Changes to a nanobody against a DUF1653 domain-containing protein

The target was a DUF1653 domain-containing protein from Bacillota: MGNTIEKIESVAKMLNGRHMPKPYEVYKHFKGNLYVVLNVARHTETNELLVVYAATKEMQRIYARPLEMFMSEVDHEKYPDVKQTYRFENMMEV

The starting nanobody, numbered sequentially along its chain: QWQLVESGGGLVQAGGSLRLSCTASGFLVSLNYMGWYRQTAGNEREWVAWIYGPGLKDYADSVKGRFTISRDNAKNTVYLQMNSLKPEDTAVYYCAAMKVNPAAGSLTLYWGQGTPVTVSS

This is the structural model for those sequences.
């Protein structure tokens, strides 16, 4: 269905200048919880990329979220006191 | 063949201190997610603290300011310094290490046998 070049450019836009989440990386959600990335999966029916992750406080629960949503920015109009730029920020990098 | 061995538990009066140790084999604590959990009878294990990556640390609200997680990479050992202990801190304390299984999209937690801590009033 999609063009390979268009898919690459679409993923790059979703990343917002950051790298693809990798296994073992820990991200902080802007509400304060920490999550460990398990992998990035492709949804076989929609073809979208999903970040698969677990909460560090409850590791038996595994979640999946579309890559675009995982990499998106905080809505600062809705959350004006939040200092964090992205909804999930990588805790393993400076 | 990842293994974890806890020590340092015991009986202590409220307001006292204990230091728990967790020695790892089969992997390096410096390169992995390491945590402490605790469990009371009839309840699920509760996260207490963790240390990861270049030494970033986090704590459960109930222990912030009283407990400190640290590691000694030369001894491949993680510590939990527990100060100002309360009867509510009475539990079996477990060291944990996390292994991510990327091909399966899952993780495995490795646990020690646990070290009991009793805080009496």
């Amino acid at each position: 269905m999609g063009n390979t070049i268009e898919k690459i450019e679409s993923v790059a836009k979703m990343l917002n200048g950051r790298h693809m989440p990798k296994p073992y990386e820990v991200y902080k959600h802007f509400k304060g919880n920490l999550y460990v990335v398990l992998n990035v999966a492709r949804h076989t029916e929609t073809n979208e990329l999903l970040v698969v992750y677990a909460a560090t406080k409850e590791m038996q629960r595994i979640y999946a979220r579309p890559l675009e949503m995982f990499m998106s920015e905080v809505d600062h109009e809705k959350y004006p006191d939040v200092k964090q730029t992205y909804r999930f920020e990588n805790m393993m990098e400076v | 063949q990842w293994q974890l061995v806890e020590s340092g538990g015991g009986l202590v009066q409220a307001g006292g201190s204990l230091r728990l140790s967790c020695t790892a084999s089969g992997f390096l604590v410096s390169l992995n997610y390491m945590g402490w959990y605790r469990q009371t009878a009839g309840n699920e294990r509760e996260w207490v603290a963790w240390i990861y990556g270049p030494g970033l640390k986090d704590y459960a609200d109930s222990v912030k300011g009283r407990f400190t997680i640290s590691r000694d990479n030369a001894k491949n050992t993680v510590y939990l310094q527990m100060n100002s202990l309360k009867p509510e801190d009475t539990a079996v304390y477990y060291c944990a290490a996390m292994k991510v299984n990327p091909a399966a999209g899952s993780l495995t937690l490795y646990w020690g046998q646990g070290t009991p801590v009793t805080v009496s009033s």

Every structure and outcome described here was computed, and none came from a binding experiment.

1. The starting nanobody served as the first template, the best design so far on which changes were made. Three changes went into CDR3: M to L at position 98, V to W at 100 and L to I at 109. The design was far inferior by the score. In the template, M98 and L109 lay against the target's M59, M98 also reached V36, and V100 sat against the target's Y24 and L38. The variant could not be placed with confidence, so crowding by the bulky tryptophan was only one possible cause.

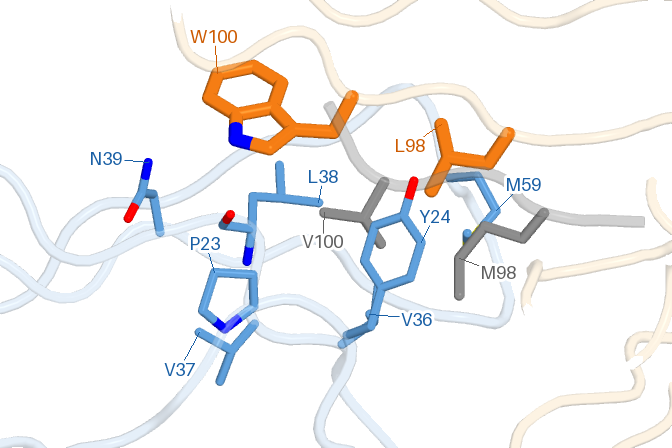
V to W at position 100 and M to L at 98, with old side chains gray, new ones orange and target residues, including Y24, L38 and M59, blue. These views use one predicted model apiece and draw its polar contacts as dashes; only those that persist from model to model count as bonds in the text.

2. Changing Y to L at position 33, Y to N at 52 and P to Y at 102, one in each CDR, was predicted to diminish binding greatly. The original tyrosines had rested on the target's M59 and M92 respectively, while P102 met the target's P23 and made a backbone hydrogen bond to its N39. No reliable pose emerged. Losing two aromatic faces and a proline's rigidity could all have contributed.

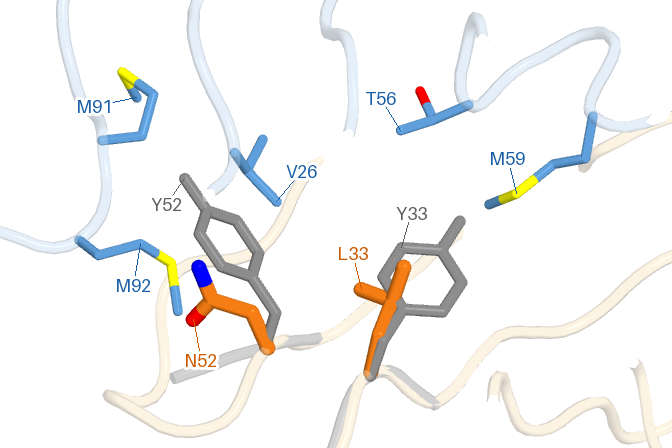
Y to L at position 33 and Y to N at 52, overlaid on the template's pose near target M59 and M92.

3. With W to M at position 50 in CDR2 and V to W at 100, the nanobody was predicted to bind much more weakly. W50 had spanned the target's V26, L34 and T56, a patch that a slender methionine would probably cover less well. The new pose was uncertain, however, and either change could have been responsible.

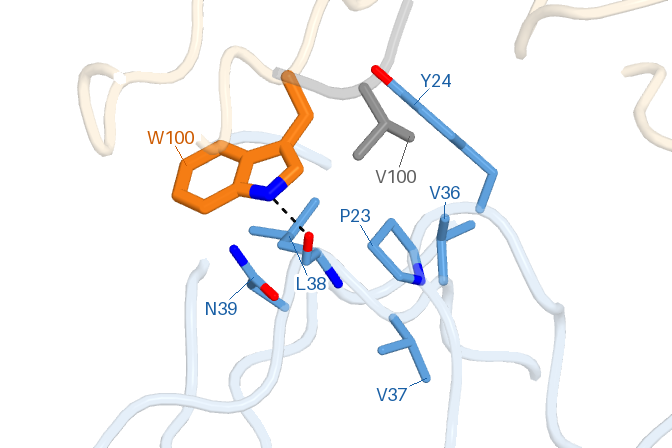
V to W at position 100, beside target Y24 and L38.

4. This design combined Y to L at position 33, K to W at 99 and V to M at 100, and was far inferior by the score. K99, in CDR3, had only grazed the target's Y24, whereas Y33 and V100 had packed against the target directly. Two larger neighbours in CDR3 may have disturbed the loop, but there was no trustworthy pose to show it.

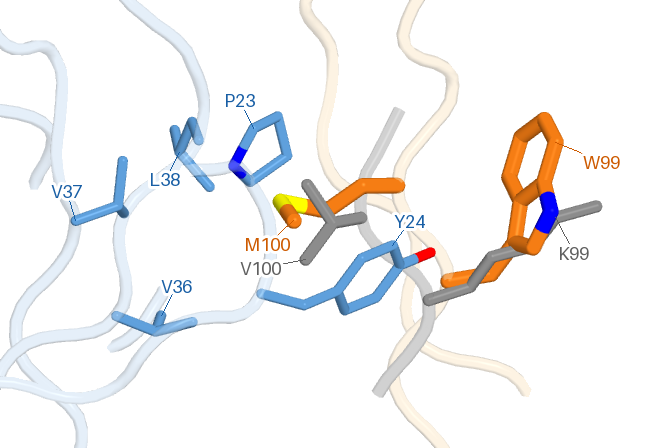
V to M at position 100 and K to W at 99, near target Y24 and L38.

5. D to E at position 58 in CDR2, together with M to Y at 98, was predicted to diminish binding. D58 had leaned on the target's L34, and M98 on its V36 and M59. A rigid ring may fit that second patch less easily than a flexible methionine, although the variant's position on the target remained unresolved.

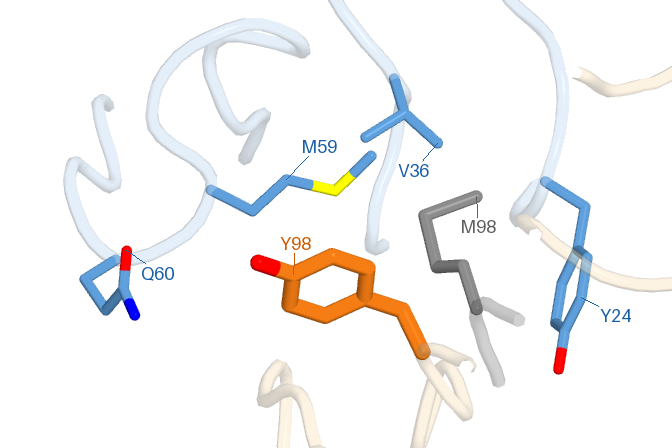
M to Y at position 98, near target V36 and M59.

6. Two CDR3 changes, V to I at position 100 and S to G at 106, gave a design that was inferior by the score. S106 had only brushed the target's L38 and I62, and isoleucine added just one carbon beside the target's Y24 and L38. With no dependable pose, the contacts did not explain the loss, though glycine might have loosened the loop.

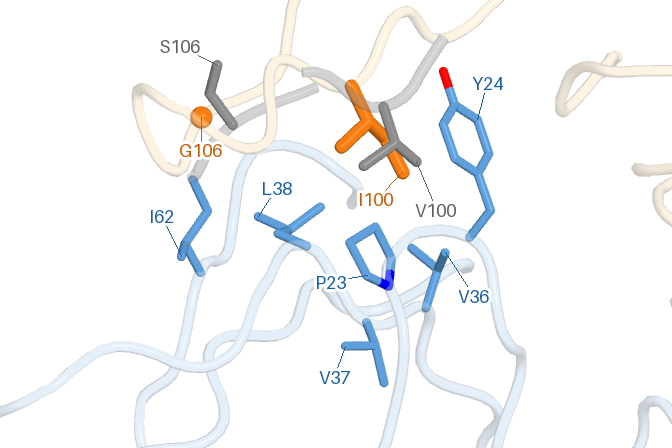
V to I at position 100 and S to G at 106, with target Y24, L38 and I62.

7. The design carrying L to V at position 56 and S to M at 106 was predicted to bind far more weakly. L56, in CDR2, had reached M91 in a target loop. A shorter valine might have fallen short of it, or methionine might have been too large for position 106. The modelled complex was too uncertain to distinguish these.

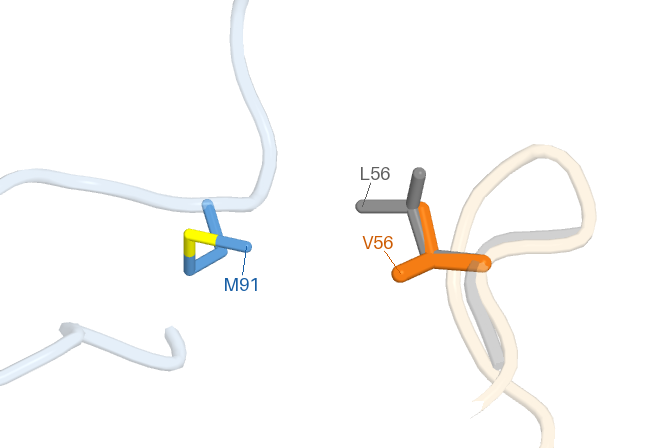
L to V at position 56, overlaid on the template's pose beside target M91.

8. K to G at position 99, S to D at 106 and L to E at 109 were together predicted to diminish binding sharply. They removed a positive charge from CDR3 and added two negative ones where the template faced the target's L38, I62 and M59. Carboxylates are costly to bury against such nonpolar side chains, which offered a likely reason, although no convincing pose was found.

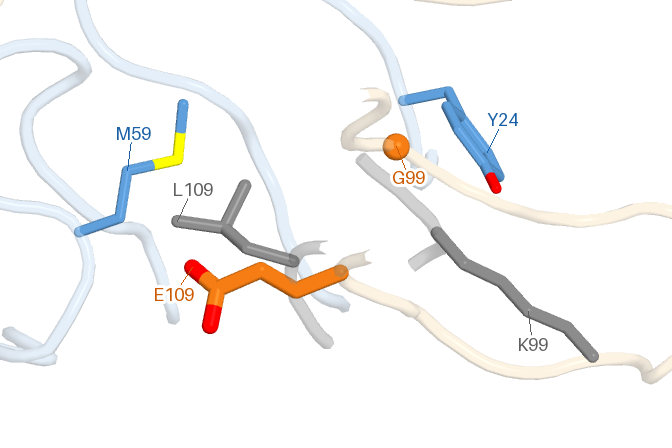
L to E at position 109 and K to G at 99, overlaid on the template's pose near target Y24 and M59.

9. Pairing Y to G at position 52 with S to L at 106 left the design far inferior by the score. Glycine removed the whole side chain that had touched the target's M92, while leucine added bulk at a marginal contact. The variant could not be positioned reliably, and the two effects could not be separated.

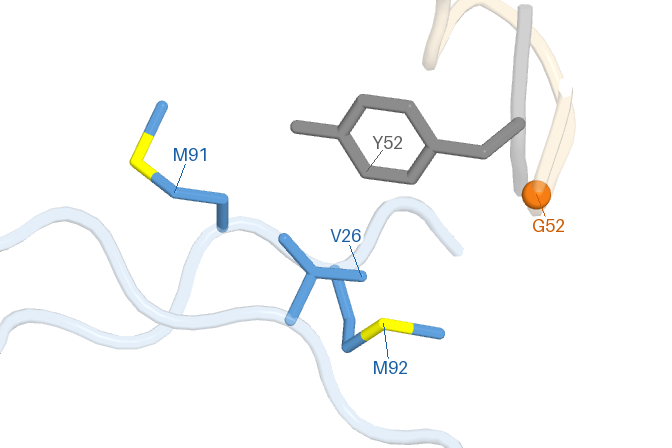
Y to G at position 52, near target V26, M91 and M92.

10. With V to A at position 100, P to Q at 102 and L to F at 109, the nanobody was predicted to bind more weakly. Alanine offered less surface to the target's Y24 and L38, and glutamine gave up the ring that had met the target's P23. Both could have loosened CDR3's hold, but the new contacts were too uncertain to read.

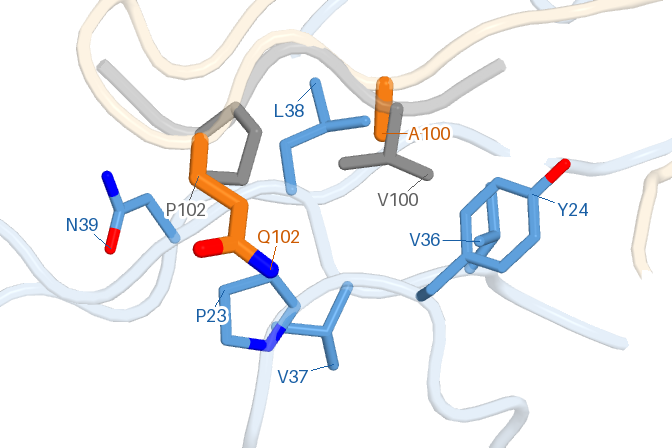
V to A at position 100 and P to Q at 102, with target P23, Y24, L38 and N39.

11. Y to F at position 33 and Y to V at 52 left predicted binding about the same, so the starting design remained the template. Where Y33 had met only the target's M59, F33 also reached its V26, V36 and T56. The binder's V52 lost the contact with the target's M92 and only skimmed its V26. Broader packing at one position may have offset thinner packing at the other.

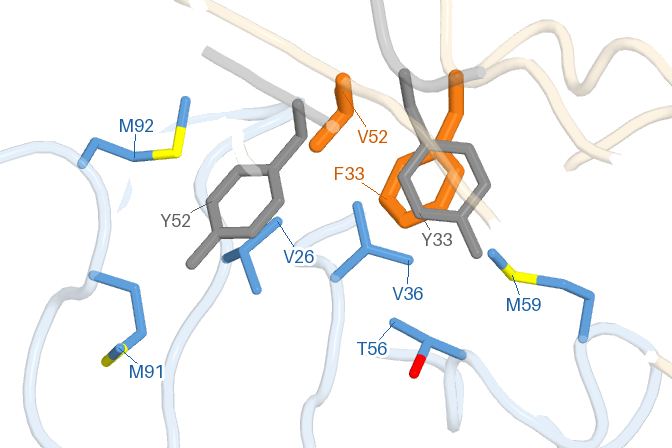
Y to F at position 33 and Y to V at 52, among target V26, V36, T56, M59 and M92.

12. N to Y at position 32 in CDR1 and V to I at 100 were predicted to boost binding greatly, and this design became the template. N32 had scarcely reached the target's Y24, but Y32 packed against it. I100 kept the backbone hydrogen bond to that same tyrosine and the packing on it and on the target's L38, and it added the target's P23. The unchanged Y52 also gained a hydrogen bond to the target's Y24 backbone. Three binder residues thus converged on one strand residue, a plausible source of the gain. Isoleucine had also appeared in the inferior design 6, so it did not guarantee improvement.

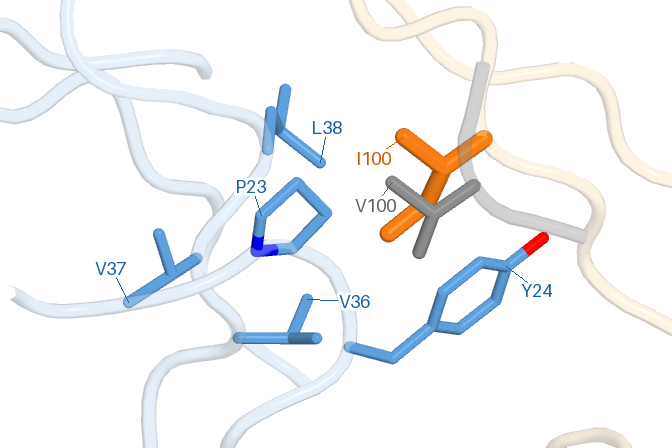
V to I at position 100, beside target P23, Y24 and L38.

13. This design combined L to T at position 28, Y to P at 33 and D to E at 58. It was superior by the score and became the template. Position 28, in CDR1, made no lasting contact before or after. Y33 had no longer been touching the target steadily, whereas P33 joined the packing around the target's Y24. E58 stayed on the target's L34 and added a hydrogen bond to its T56, presumably through the reach of an extra methylene. Nearby, the binder's P54 took over the target's M92 from Y52, which also lost its contacts with the target's Y24. No single change could be credited, and E58 had also been part of the weaker design 5.

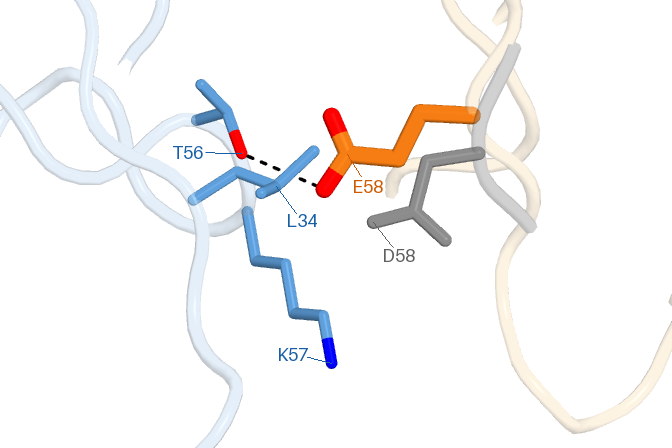
D to E at position 58, beside target L34, T56 and K57.

14. After M to L at position 98 and L to V at 107, the nanobody was predicted to bind more weakly. L98 kept the target's M59 but exchanged its V36 for Y24. The shorter V107 held the target's L38 and let go of M59, as did the binder's unchanged L109. Although both changes preserved hydrophobicity, CDR3 covered that target methionine less fully, suggesting that length and shape mattered too.

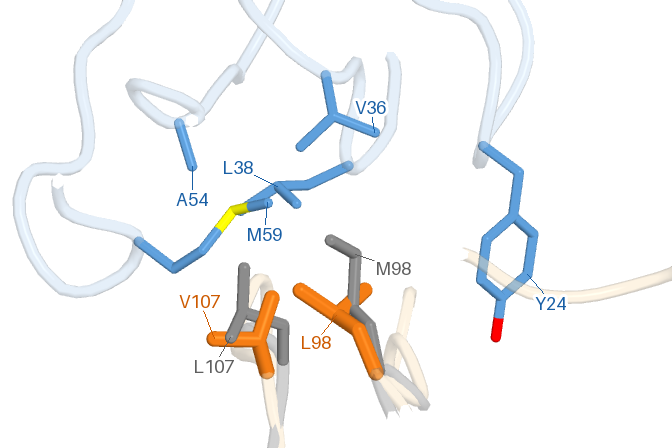
M to L at position 98 and L to V at 107, with target Y24, V36, L38 and M59.

15. Y to F at position 52 with E to D at 58 was about level by the score, and the template stayed. F52 kept the tyrosine's contact with the target's V26 and added its T56. D58 still lay on the target's L34 but lacked the hydrogen bond to T56. The added packing and the missing bond may have cancelled.

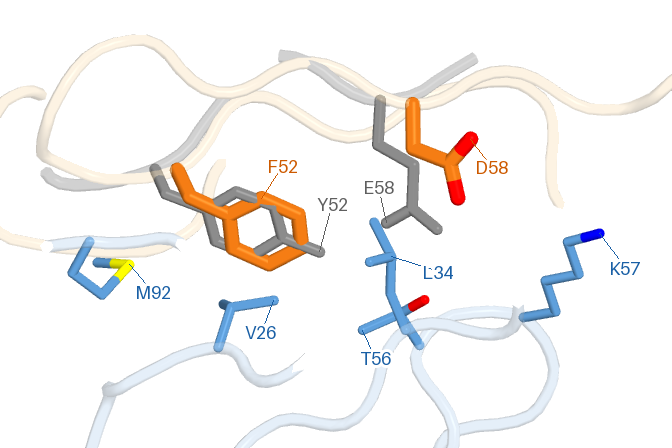
E to D at position 58 and Y to F at 52, near target V26, L34 and T56.

16. Changing Y to H at position 32, L to N at 56 and E to D at 58 was predicted to diminish binding greatly. H32 remained against the target's Y24 and formed a hydrogen bond to it. N56 traded leucine's packing on the target's V26 and M91 for a hydrogen bond to the M91 backbone, and D58 again lost the bond to the target's T56. The new polar contacts apparently did not repay these losses, perhaps because polar groups must shed water before they can pair.

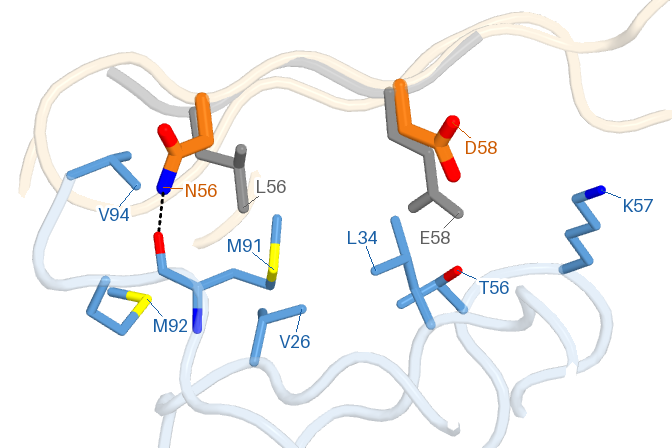
E to D at position 58 and L to N at 56, with target V26, L34, T56 and M91.

17. The design carrying Y to F at position 52 and N to Y at 101 was predicted to bind more tightly and became the template. F52 again extended its packing from the target's V26 to T56. Position 101, in CDR3, had no stable contact with either side chain, and I100 slipped off the target's P23. Phenylalanine's packing, this time with E58 retained, was the more visible explanation, but an indirect effect of Y101 on the loop could not be excluded.

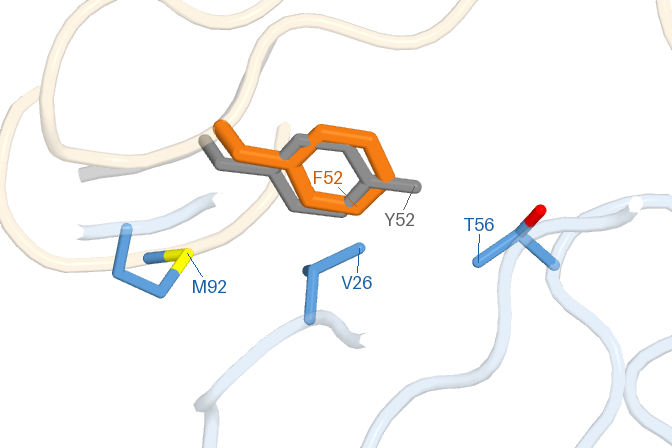
Y to F at position 52, near target V26, T56 and M92.

18. F to Y at position 52 and E to D at 58 made the design inferior by the score. Y52 hydrogen-bonded to the target's Y24 backbone and packed against its Y24, V26 and M92, but left T56. D58 lost the target's L34 and only grazed T56, while the binder's W50 gained the target's V26 but lost a hydrogen bond to the T56 backbone. The looser hold on that threonine seemed to outweigh the contacts gained elsewhere.

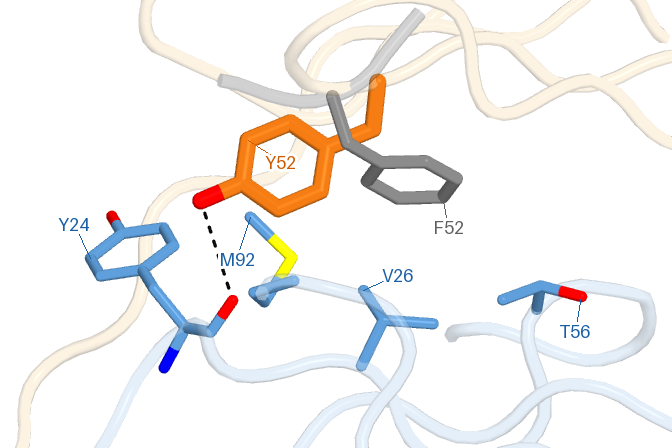
F to Y at position 52, among target Y24, V26, T56 and M92.

19. With W to Q at position 50 and I to M at 100, the nanobody was predicted to bind far more weakly. W50 had packed against the target's T56 and hydrogen-bonded to its backbone, whereas Q50 touched the target's M59 instead. M100 kept the earlier contacts and spread onto the target's P23, V36 and V37, and the binder's L56 and M98 also gained packing. Losing the tryptophan was the likelier cause, although methionine's flexibility may have carried its own cost.

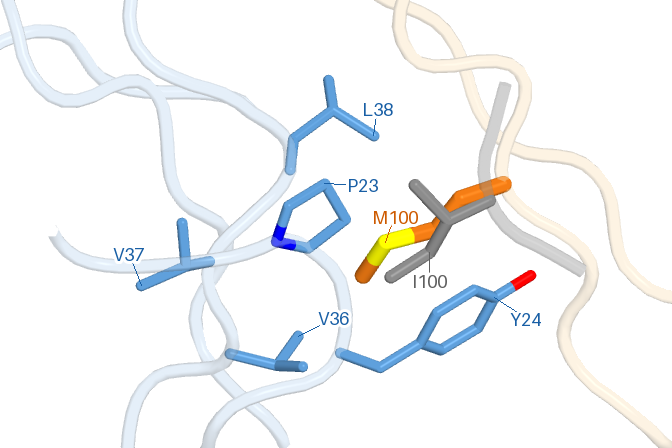
I to M at position 100, with target P23, Y24, V36, V37 and L38.

Design 17 was the best overall and was predicted to bind far more tightly than the start, with a confidently modelled interface. It carried T28, Y32, P33, F52, E58, I100 and Y101 in place of the original residues: QWQLVESGGGLVQAGGSLRLSCTASGFTVSLYPMGWYRQTAGNEREWVAWIFGPGLKEYADSVKGRFTISRDNAKNTVYLQMNSLKPEDTAVYYCAAMKIYPAAGSLTLYWGQGTPVTVSS

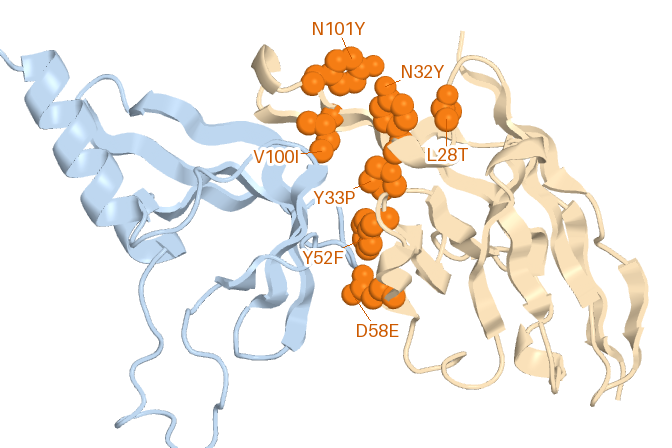
The final complex, with the target pale blue, the binder pale orange and side chains that differ from the start as orange spheres.

The predictions favored a largely nonpolar binding surface organized around the target's Y24 and T56. Around Y24, the binder did best with tyrosine at 32, proline at 33 and a medium-sized branched side chain at 100, while backbone hydrogen bonds from I100 and P102 tied CDR3 to the target's Y24 and N39. Around T56, the favored combination was tryptophan at 50, phenylalanine at 52 and a glutamate at 58 long enough to hydrogen-bond. The binder's L56, M98 and L107 supplied hydrophobic cover for the target's V26, M91, V36, L38 and M59.

The predictions went against designs that replaced W50, shortened or polarized that cover, or put acidic residues on the contacting face of CDR3. Tryptophan, methionine and alanine at 100, and every replacement of S106, appeared only in inferior designs. Because changes always came in groups, these preferences were inferred from combinations, in which extra contacts often failed to make up for lost hydrophobic packing or a weaker hold on the target's T56.